The target is an ATP phosphoribosyltransferase catalytic domain-containing protein from unclassified Candidatus Saccharibacteria.

Target sequence, possibly a single domain: MLPFLIDENADIGFMGSDAYTEIEYTAEGLQTRFEPLGIKIGEMILAAKSGRVARYRRLLDDKQSLVSPMVATKYPVGSARFARERRYDISIKEMISVEAAVIGGECELMFDIRESGQTLKDNKLVIVARAGRVELGGICKDMNAWRMPFDEFKDCFGYNGGET

Starting antibody Fv, with heavy (HC) and light (LC) chains each numbered sequentially: VH: QVQLQQSAAELARPGASVKMSCKASGYTSTRYEMHWIKQRPGQGLEWIGYILPGNGDTEYNQKFRDKTTLTADKSSSTAYMQLSSLTSEDSAVYYCARQNLAASYKIYWGQGTLVTVSA VL: QAVVTQESALTTSPGETVTLTCRSSTGAVTDKYYVNWVQEKPDHLFTGLIGGTSIRAPGVPARFSGSLIGDKAALTITGAQTEDEAIYFCALEKDDVTVFGGGTKLTVL

Here is the predicted structure of the unmutated complex.
């Protein structure tokens, strides 16, 4: 999870902003910084079985509800942040096989990255809510030292950050 | 040990109303749908509707929409069904059944409340 | 309203595989439906077996399975036992509305 090398230095690595969110305050303790490269790799979404979307959306939008739908996710930090920002009352269940949990009736919803949408379509899953862009970024140790090597790295690989 | 305890049998006259209860124990009632089902003697099952106590959502079989009112008291974990304008066709046993929200199975049923409508 | 139709009666023997079906008057029972299967034993003893079409409820024996076969929902009992003699109801849920079938009386010799 922490930086893995593209060059000979151990100080620079790559990860999606989804994965960085999960380690963000551990990374702050290690003086690790995330620098977006401007490359979209997906979108964080909340999804459910197609026959349940309207019902679950009503549950999430009702601020007085005590139902607290169960959300399967491998992103416990990101999903909790999303729920707090939207004021959704949810119960988070951390797991890897999130589609299976929704299909099998263990959880009402899943929170995961959506790249193409084909997996959702193949499993008859539909987006209930969108939680934002996921982009690739550089991750570096020691904020001051890493800015210089990271900027130099961008130039070496021809990235023109800020492109869509 | 999930238990659904229904109220006692009712004897009523045509045109009256009755209100029965289904008290839930052994689980957090706000997260599960409470369904109501009618069975007349020698007949199959008719779905009446459900309530989700955590948010108050209800849905009714259209046949029963003008006949029934479903409510819930979260503090006592009790769901209620009121039948109005009773006729002899309302003489039946009425069941409550808990449905899991995600998996939709109805493992747990109450013992039934017999309603007898006679002049 | 949809009419949900089941076999009125089926007979099987201990150890045999039996399949009960559930069809809708409005068309095929597709993955847009949530299918419930409920068992009624004597003295109005009801228990749920299957929800979400194929999800076995906790504590239900593995010999019970739910599926879609062709245009119908199905409950299959693989290796029927004498204690499985009961009435079996399906219920089709679509758009938050549920319709019960008429029930199938299963006789196990």
């Amino acid at each position: 999870m922490l930086p893995f090398l593209i060059d000979e230095n151990a100080d620079i690595g790559f990860m999606g902003s989804d994965a960085y969110t999960e380690i963000e305050y551990t990374a702050e303790g290690l003086q690790t910084r995330f620098e977006p490269l401007g490359i979209k790799i997906g979108e964080m979404i909340l999804a459910a079985k197609s026959g349940r979307v309207a019902r679950y959306r009503r549950l999430l939008d009702d601020k007085q509800s005590l139902v607290s739908p169960m959300v399967a996710t491998k992103y416990p930090v990101g999903s909790a942040r999303f729920a707090r920002e939207r004021r959704y009352d949810i119960s988070i269940k951390e797991m890897i096989s999130v589609e299976a949990a929704v299909i099998g009736g263990e959880c009402e919803l899943m929170f995961d990255i959506r790249e193409s949408g084909q997996t959702l379509k193949d499993n008859k899953l539909v987006i209930v809510a969108r939680a934002g862009r996921v982009e690739l970024g550089g991750i570096c140790k020691d904020m001051n030292a890493w800015r210089m090597p990271f900027d130099e790295f961008k130039d070496c690989f021809g990235y023109n950050g800020g492109e869509t | 040990q999930v238990q659904l305890q229904q109220s006692a049998a009712e004897l009523a006259r045509p045109g009256a109303s009755v209100k029965m209860s289904c008290k839930a124990s052994g689980y957090t009632s706000t997260r599960y749908e409470m369904h109501w089902i009618k069975q007349r003697p020698g007949q199959g099952l008719e779905w009446i509707g459900y309530i989700l106590p955590g948010n108050g959502d209800t849905e009714y079989n259209q046949k029963f929409r003008d006949k029934t009112t479903l409510t819930a008291d979260k503090s006592s974990s009790t769901a209620y069904m009121q039948l109005s304008s009773l006729t002899s066709e309302d003489s039946a046993v009425y069941y409550c059944a808990r449905q899991n929200l995600a998996a939709s199975y109805k493992i747990y049923w109450g013992q039934g409340t017999l309603v007898t409508v006679s002049a | 309203q949809a009419v949900v139709t089941q076999e009125s009666a089926l007979t099987t023997s201990p150890g045999e595989t039996v399949t009960l079906t559930c069809r809708s008057s409005t068309g095929a029972v597709t993955d847009k439906y949530y299918v419930n299967w409920v068992q009624e034993k004597p003295d109005h003893l009801f228990t749920g077996l299957i929800g979400g079409t194929s999800i076995r409820a906790p504590g239900v024996p593995a010999r019970f399975s739910g599926s879609l076969i062709g245009d119908k929902a199905a409950l299959t009992i693989t290796g029927a036992q004498t204690e499985d003699e009961a009435i079996y109801f399906c219920a089709l849920e679509k758009d938050d509305v549920t319709v019960f079938g008429g029930g199938t009386k299963l006789t196990v010799l």

All structures and binding effects here were computed, and none was measured.

The first design combined HC R31S/L101A with LC I55W. HC R31 had formed a salt bridge with target E108 and hydrogen-bonded to the backbone of V67 and S68. HC L101 lay against target Y56 and E108, and LC I55 against G104. The design scored far below the starting baseline, with no reliable binding mode. Shrinking the HC side chains may have removed important contacts, though the bulkier tryptophan could also have contributed.

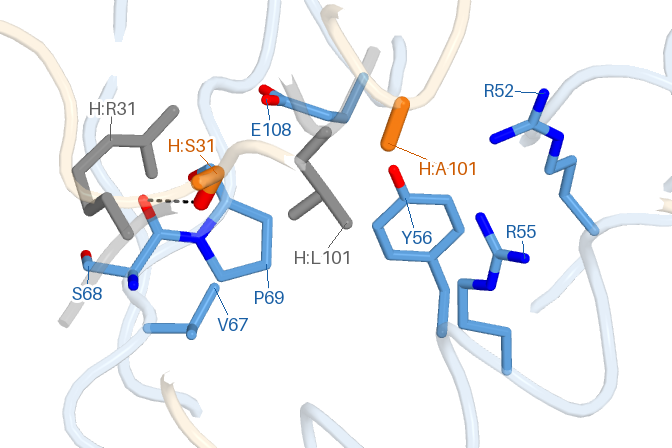
HC R31S/L101A near target Y56, V67 and E108, with old side chains gray, new ones orange and target residues blue. Only one of the repeated predictions is pictured each time, with dashes for its possible hydrogen bonds; a bond that most other predictions lack is treated as absent in the text.

HC Y50N replaced a CDR-H2 tyrosine that rested on target R55 and hydrogen-bonded to it. Predicted affinity was higher, and this became the baseline. Asparagine kept the hydrogen bond, while HC L52 gained packing on target R55 and L59 and HC E33 gained a salt bridge to R52. Some contacts went, including the LC D96 salt bridge to target R55. The smaller side chain probably let its neighbors settle around that arginine.

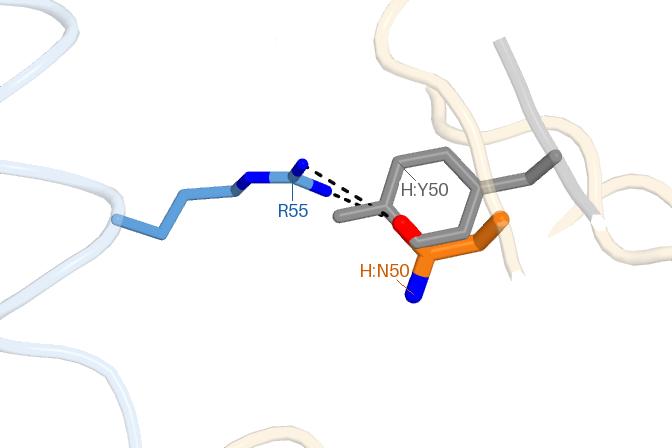
HC Y50N beside target R55.

HC R31K changed the CDR-H1 arginine, which in this baseline touched target M70 and paired with E108. The mutation was expected to hurt and was dropped. Lysine kept the salt bridge but lost M70, and HC L52 came off target L59. Positive charge alone was apparently insufficient, perhaps because lysine lacks arginine's broad, flat tip.

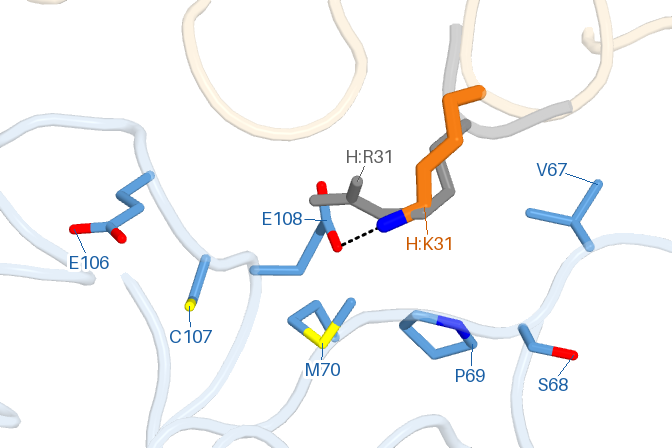
HC R31K near target M70 and E108.

Next came HC D57K/E59S with LC Y34Q. Both CDR-H2 acids formed salt bridges with target R55 and R58, and LC Y34 sat against K49 and G51. The combination was predicted to destabilize the complex severely, and no dependable pose emerged. Removing the acids and putting lysine beside arginines was a plausible cause, but the loss of the aromatic ring could not be separated from it.

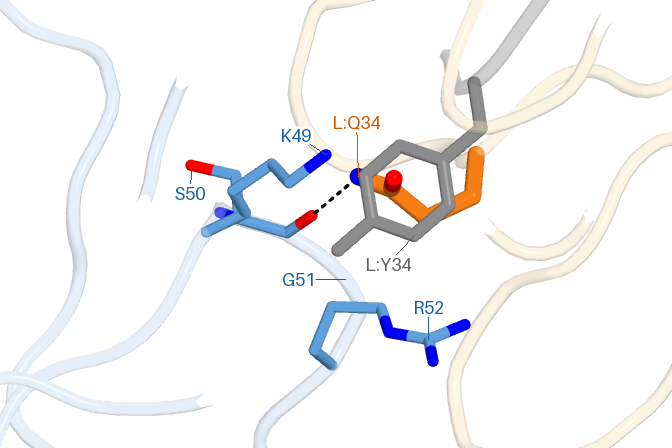
LC Y34Q near target K49, G51 and R52.

HC L101A was then tested alone. This CDR-H3 leucine packed against target R55, Y56 and E108, with backbone hydrogen bonds to R52 and Y56. Predicted affinity was far lower, and the model could not place the antibody with confidence. Alanine retains the backbone groups, so the missing hydrophobic bulk was the likely problem. This mutation could have been enough to account for the first design's result.

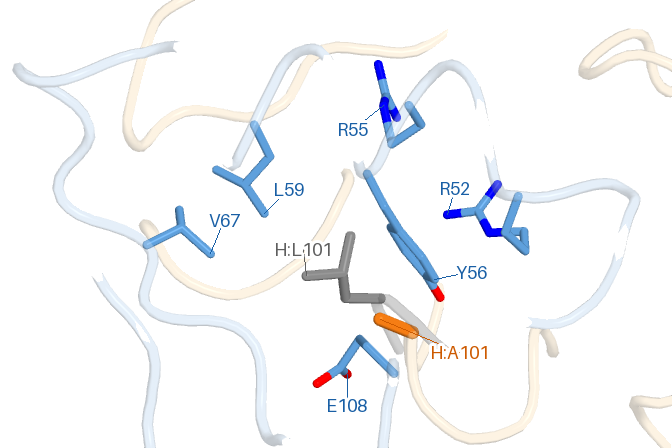
HC L101A laid onto the baseline pose, near target R55, Y56 and E108.

LC Y34F removed the hydroxyl from the CDR-L1 ring lying on target K49 and G51. It scored about level with the baseline and was not kept. Phenylalanine preserved those contacts and added target R52, while LC D96 lost a salt bridge to that residue. The hydroxyl seemed dispensable.

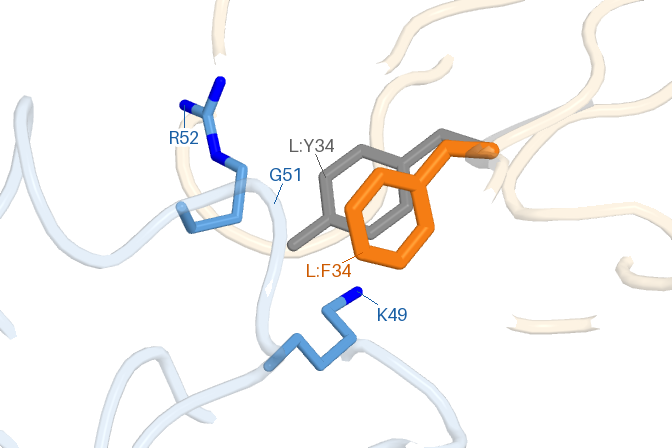
LC Y34F beside target K49, G51 and R52.

HC T58P/A102L was paired with LC I55E. HC T58 only grazed target R55, and LC I55 touched G104. HC A102 fitted against target G105, C107 and E108, its backbone hydrogen-bonding to K49 and E108. This set was expected to hurt badly and gave no trustworthy pose. Leucine might have crowded a tight site, proline might have distorted CDR-H2, or glutamate might have been a poor substitute for a nonpolar contact.

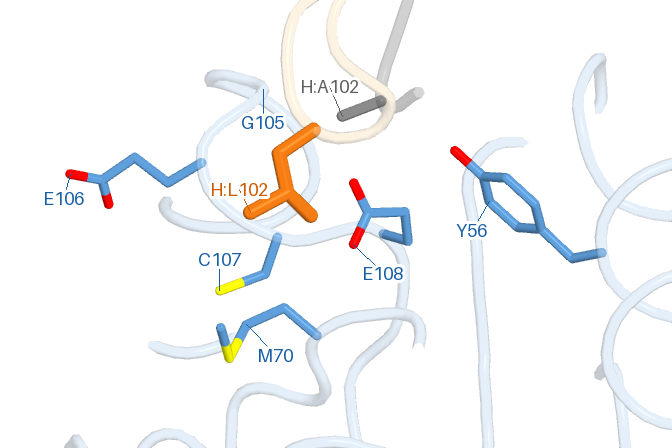
HC A102L laid onto the baseline pose, near target G105, C107 and E108.

HC T30A trimmed a CDR-H1 threonine that hydrogen-bonded to the backbone of target L66 and touched V67. Predicted affinity was essentially unchanged, so the baseline stayed. Alanine merely brushed those residues, and LC E93 lost its salt bridge to target R52. The threonine's contacts appeared to contribute little.

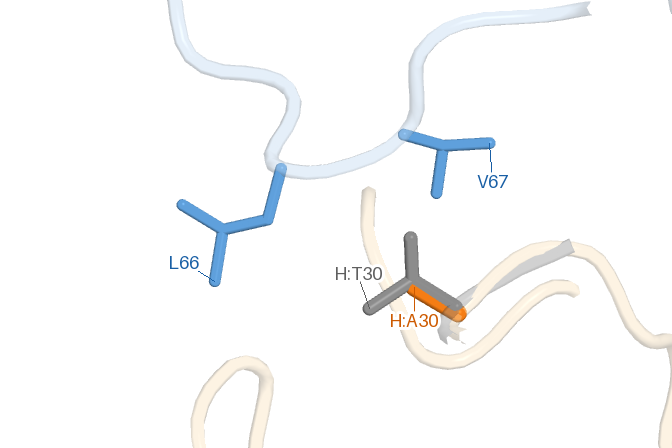
HC T30A next to target L66 and V67.

In HC L52Y/N55S/S104E, the original leucine lay across target R55, L59 and V67, the asparagine touched S65, and the serine had no lasting contact. The design scored far below the baseline, and its placement was uncertain. Tyrosine may have been too large for the leucine's niche, although none of these mutations was tested alone.

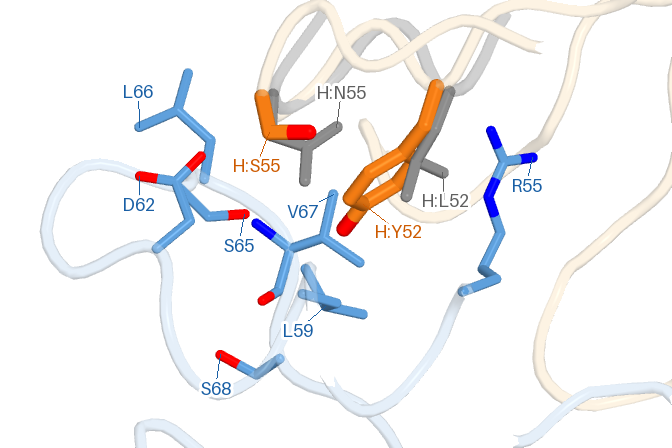
HC L52Y/N55S laid onto the baseline pose, near target R55, L59, S65 and V67.

HC E33W replaced a CDR-H1 glutamate that formed salt bridges with target R52 and R55. It was predicted to destabilize the complex greatly, leaving no convincing binding mode. Tryptophan probably both removed the arginines' countercharge and crowded them.

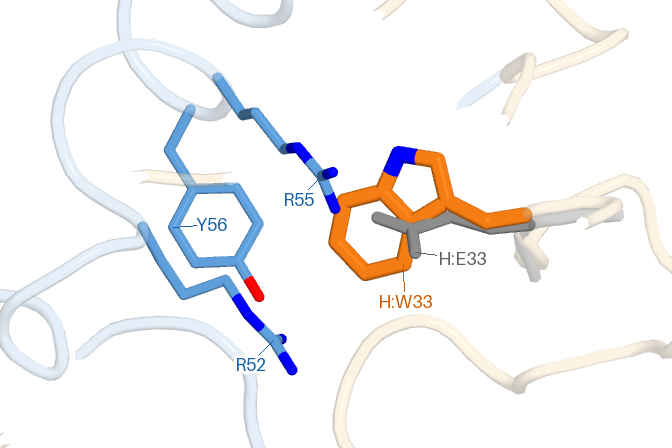
HC E33W near target R52, R55 and Y56.

HC G54F was combined with LC Y34W/E93R. The glycine made a backbone hydrogen bond to target L66, the tyrosine packed on K49 and G51, and the CDR-L3 glutamate paired with R52. This design scored above the baseline and replaced it, carrying all three mutations forward. HC F54 covered target L59 and V67, while LC W34 lay against K49 and R52. LC R93 packed on target G51 and R52 and hydrogen-bonded to the G51 backbone, despite the nearby positive charges of R52 and R55. HC S104 regained a hydrogen bond to target R52, while HC L101 lost those to R52 and Y56. Added packing may have outweighed the repulsion, but no single mutation could be credited.

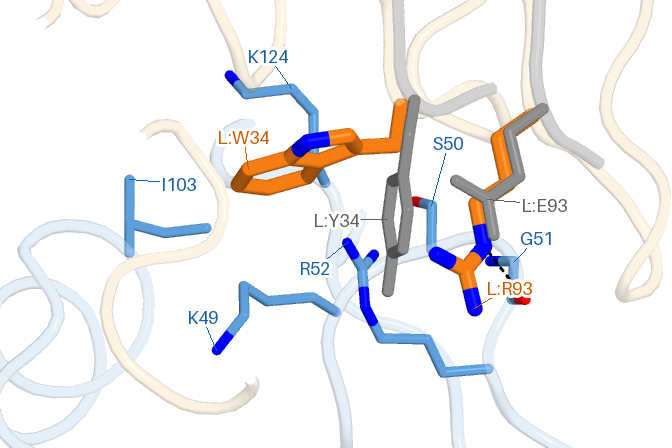
LC Y34W/E93R near target K49, G51 and R52, with the old binder laid onto the new pose.

HC E59I/A102Q came with the reversion LC W34Y. HC E59 had been paired with target R55 and R58, HC A102 touched G105 and hydrogen-bonded to K49 through its backbone, and LC W34 covered K49 and R52. Predicted affinity was much lower. Isoleucine still touched target R55 but could form no salt bridges, glutamine lay against M70 and E108 instead, and tyrosine kept only K49. New backbone hydrogen bonds from CDR-H3 to target G105 apparently did not compensate, though which loss mattered most was unclear.

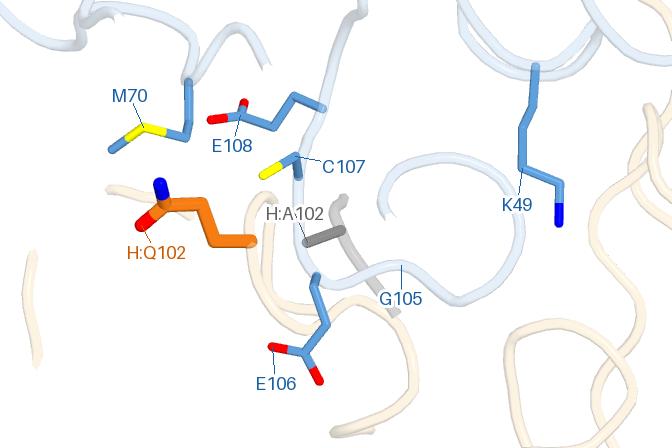
HC A102Q near target K49, M70, G105 and E108.

LC D96I altered a CDR-L3 aspartate that packed on target R52 and A54 and hydrogen-bonded to the backbone of G51, A54 and R55. It was expected to hurt greatly, and no reliable pose was found. A carboxylate can accept hydrogen bonds from exposed backbone NH groups at the start of a helix, a likely role here that isoleucine could not fill.

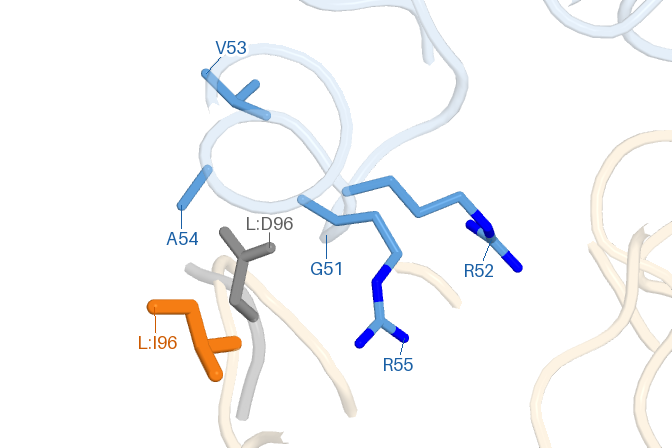
LC D96I laid onto the baseline pose, near target G51, R52, A54 and R55.

HC L101V shortened the leucine, which now packed on target E108 and made a backbone hydrogen bond to K49. It scored far below the baseline, with the binding mode left unresolved. Valine is also hydrophobic, so leucine's reach and shape probably mattered, consistent with the alanine result.

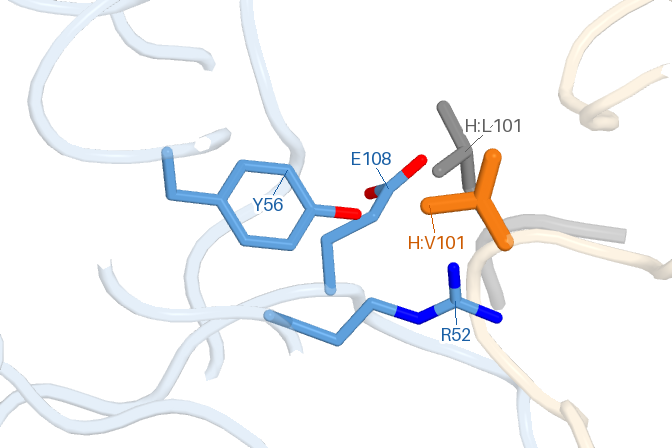
HC L101V near target R52, Y56 and E108.

HC L101M was joined by LC D31I/I55L. Besides the leucine's contacts with target K49 and E108, these involved LC D31 against K121 and K124, and LC I55 against I103. The set was predicted to destabilize the complex strongly. Methionine packed on target Y56 and E108, and both LC replacements kept their packing partners. However, HC D57 lost a hydrogen bond and HC E59 a salt bridge, both to target R55. Those losses, or removing an acid beside lysines, may have been responsible, so methionine's own effect remained unknown.

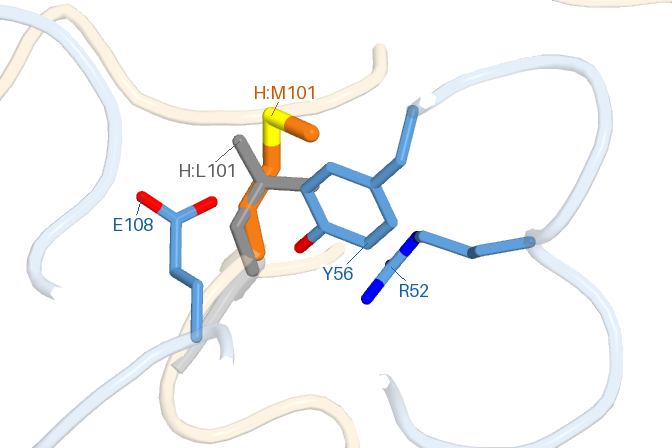
HC L101M near target R52, Y56 and E108.

HC R31K was tried on the newer baseline, where the arginine packed on target V67, hydrogen-bonded to its backbone and paired with E108. Predicted affinity was lower, and arginine was retained. Lysine kept the salt bridge and packing, but its hydrogen bond moved to target S68, and HC L101 lost contact with E108. As before, the swap seemed to disturb neighboring packing.

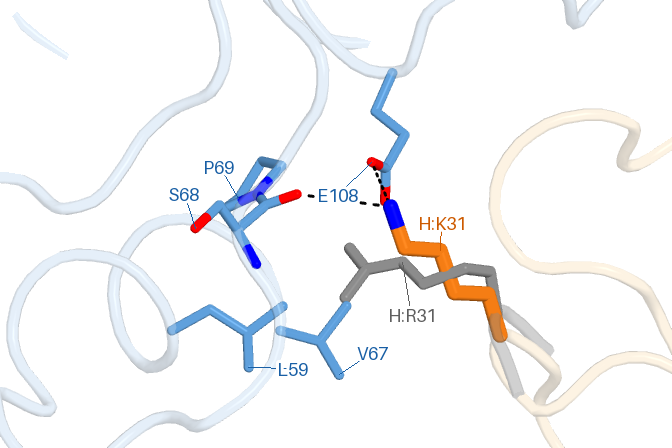
HC R31K near target V67, S68 and E108.

The best design overall carried HC Y50N/G54F and LC Y34W/E93R. It scored far above the start and had a confidently modelled interface.

Final sequence: VH: QVQLQQSAAELARPGASVKMSCKASGYTSTRYEMHWIKQRPGQGLEWIGNILPFNGDTEYNQKFRDKTTLTADKSSSTAYMQLSSLTSEDSAVYYCARQNLAASYKIYWGQGTLVTVSA VL: QAVVTQESALTTSPGETVTLTCRSSTGAVTDKYWVNWVQEKPDHLFTGLIGGTSIRAPGVPARFSGSLIGDKAALTITGAQTEDEAIYFCALRKDDVTVFGGGTKLTVL

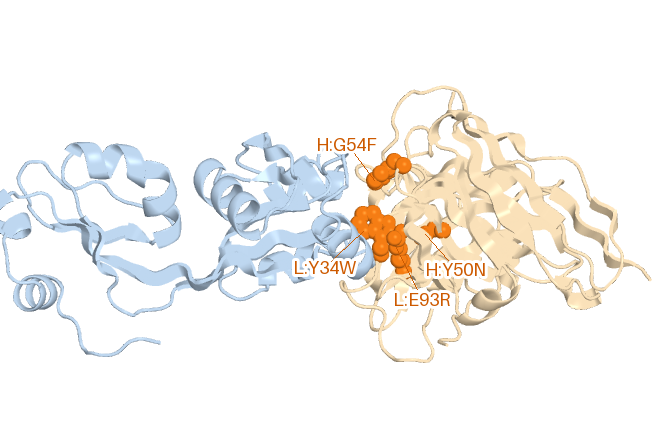
The whole final complex, with the target pale blue, the binder pale orange and side chains that differ from the start as orange spheres.

For this target, the predictions favored acids around R55 and R58, supplied by HC E33, D57 and E59, with a compact hydrogen-bonding asparagine at HC 50. They also favored aspartate at LC 96 against the target backbone, arginine over lysine at HC 31 facing target E108, and leucine at HC 101. Of these, HC E33, R31, N50 and L101 and LC D96 had support from single mutations.

With less certainty, they favored phenylalanine at HC 54 over target L59 and V67, leucine at HC 52, a small residue at HC 102 and an aromatic ring at LC 34. LC R93 was supported only as part of its combination, and the hydroxyls of HC T30 and LC Y34 mattered little. The clearest things to avoid were shortening HC L101, putting hydrophobic residues in place of HC E33 or LC D96, and assuming that a substitution with the same charge would preserve the fit.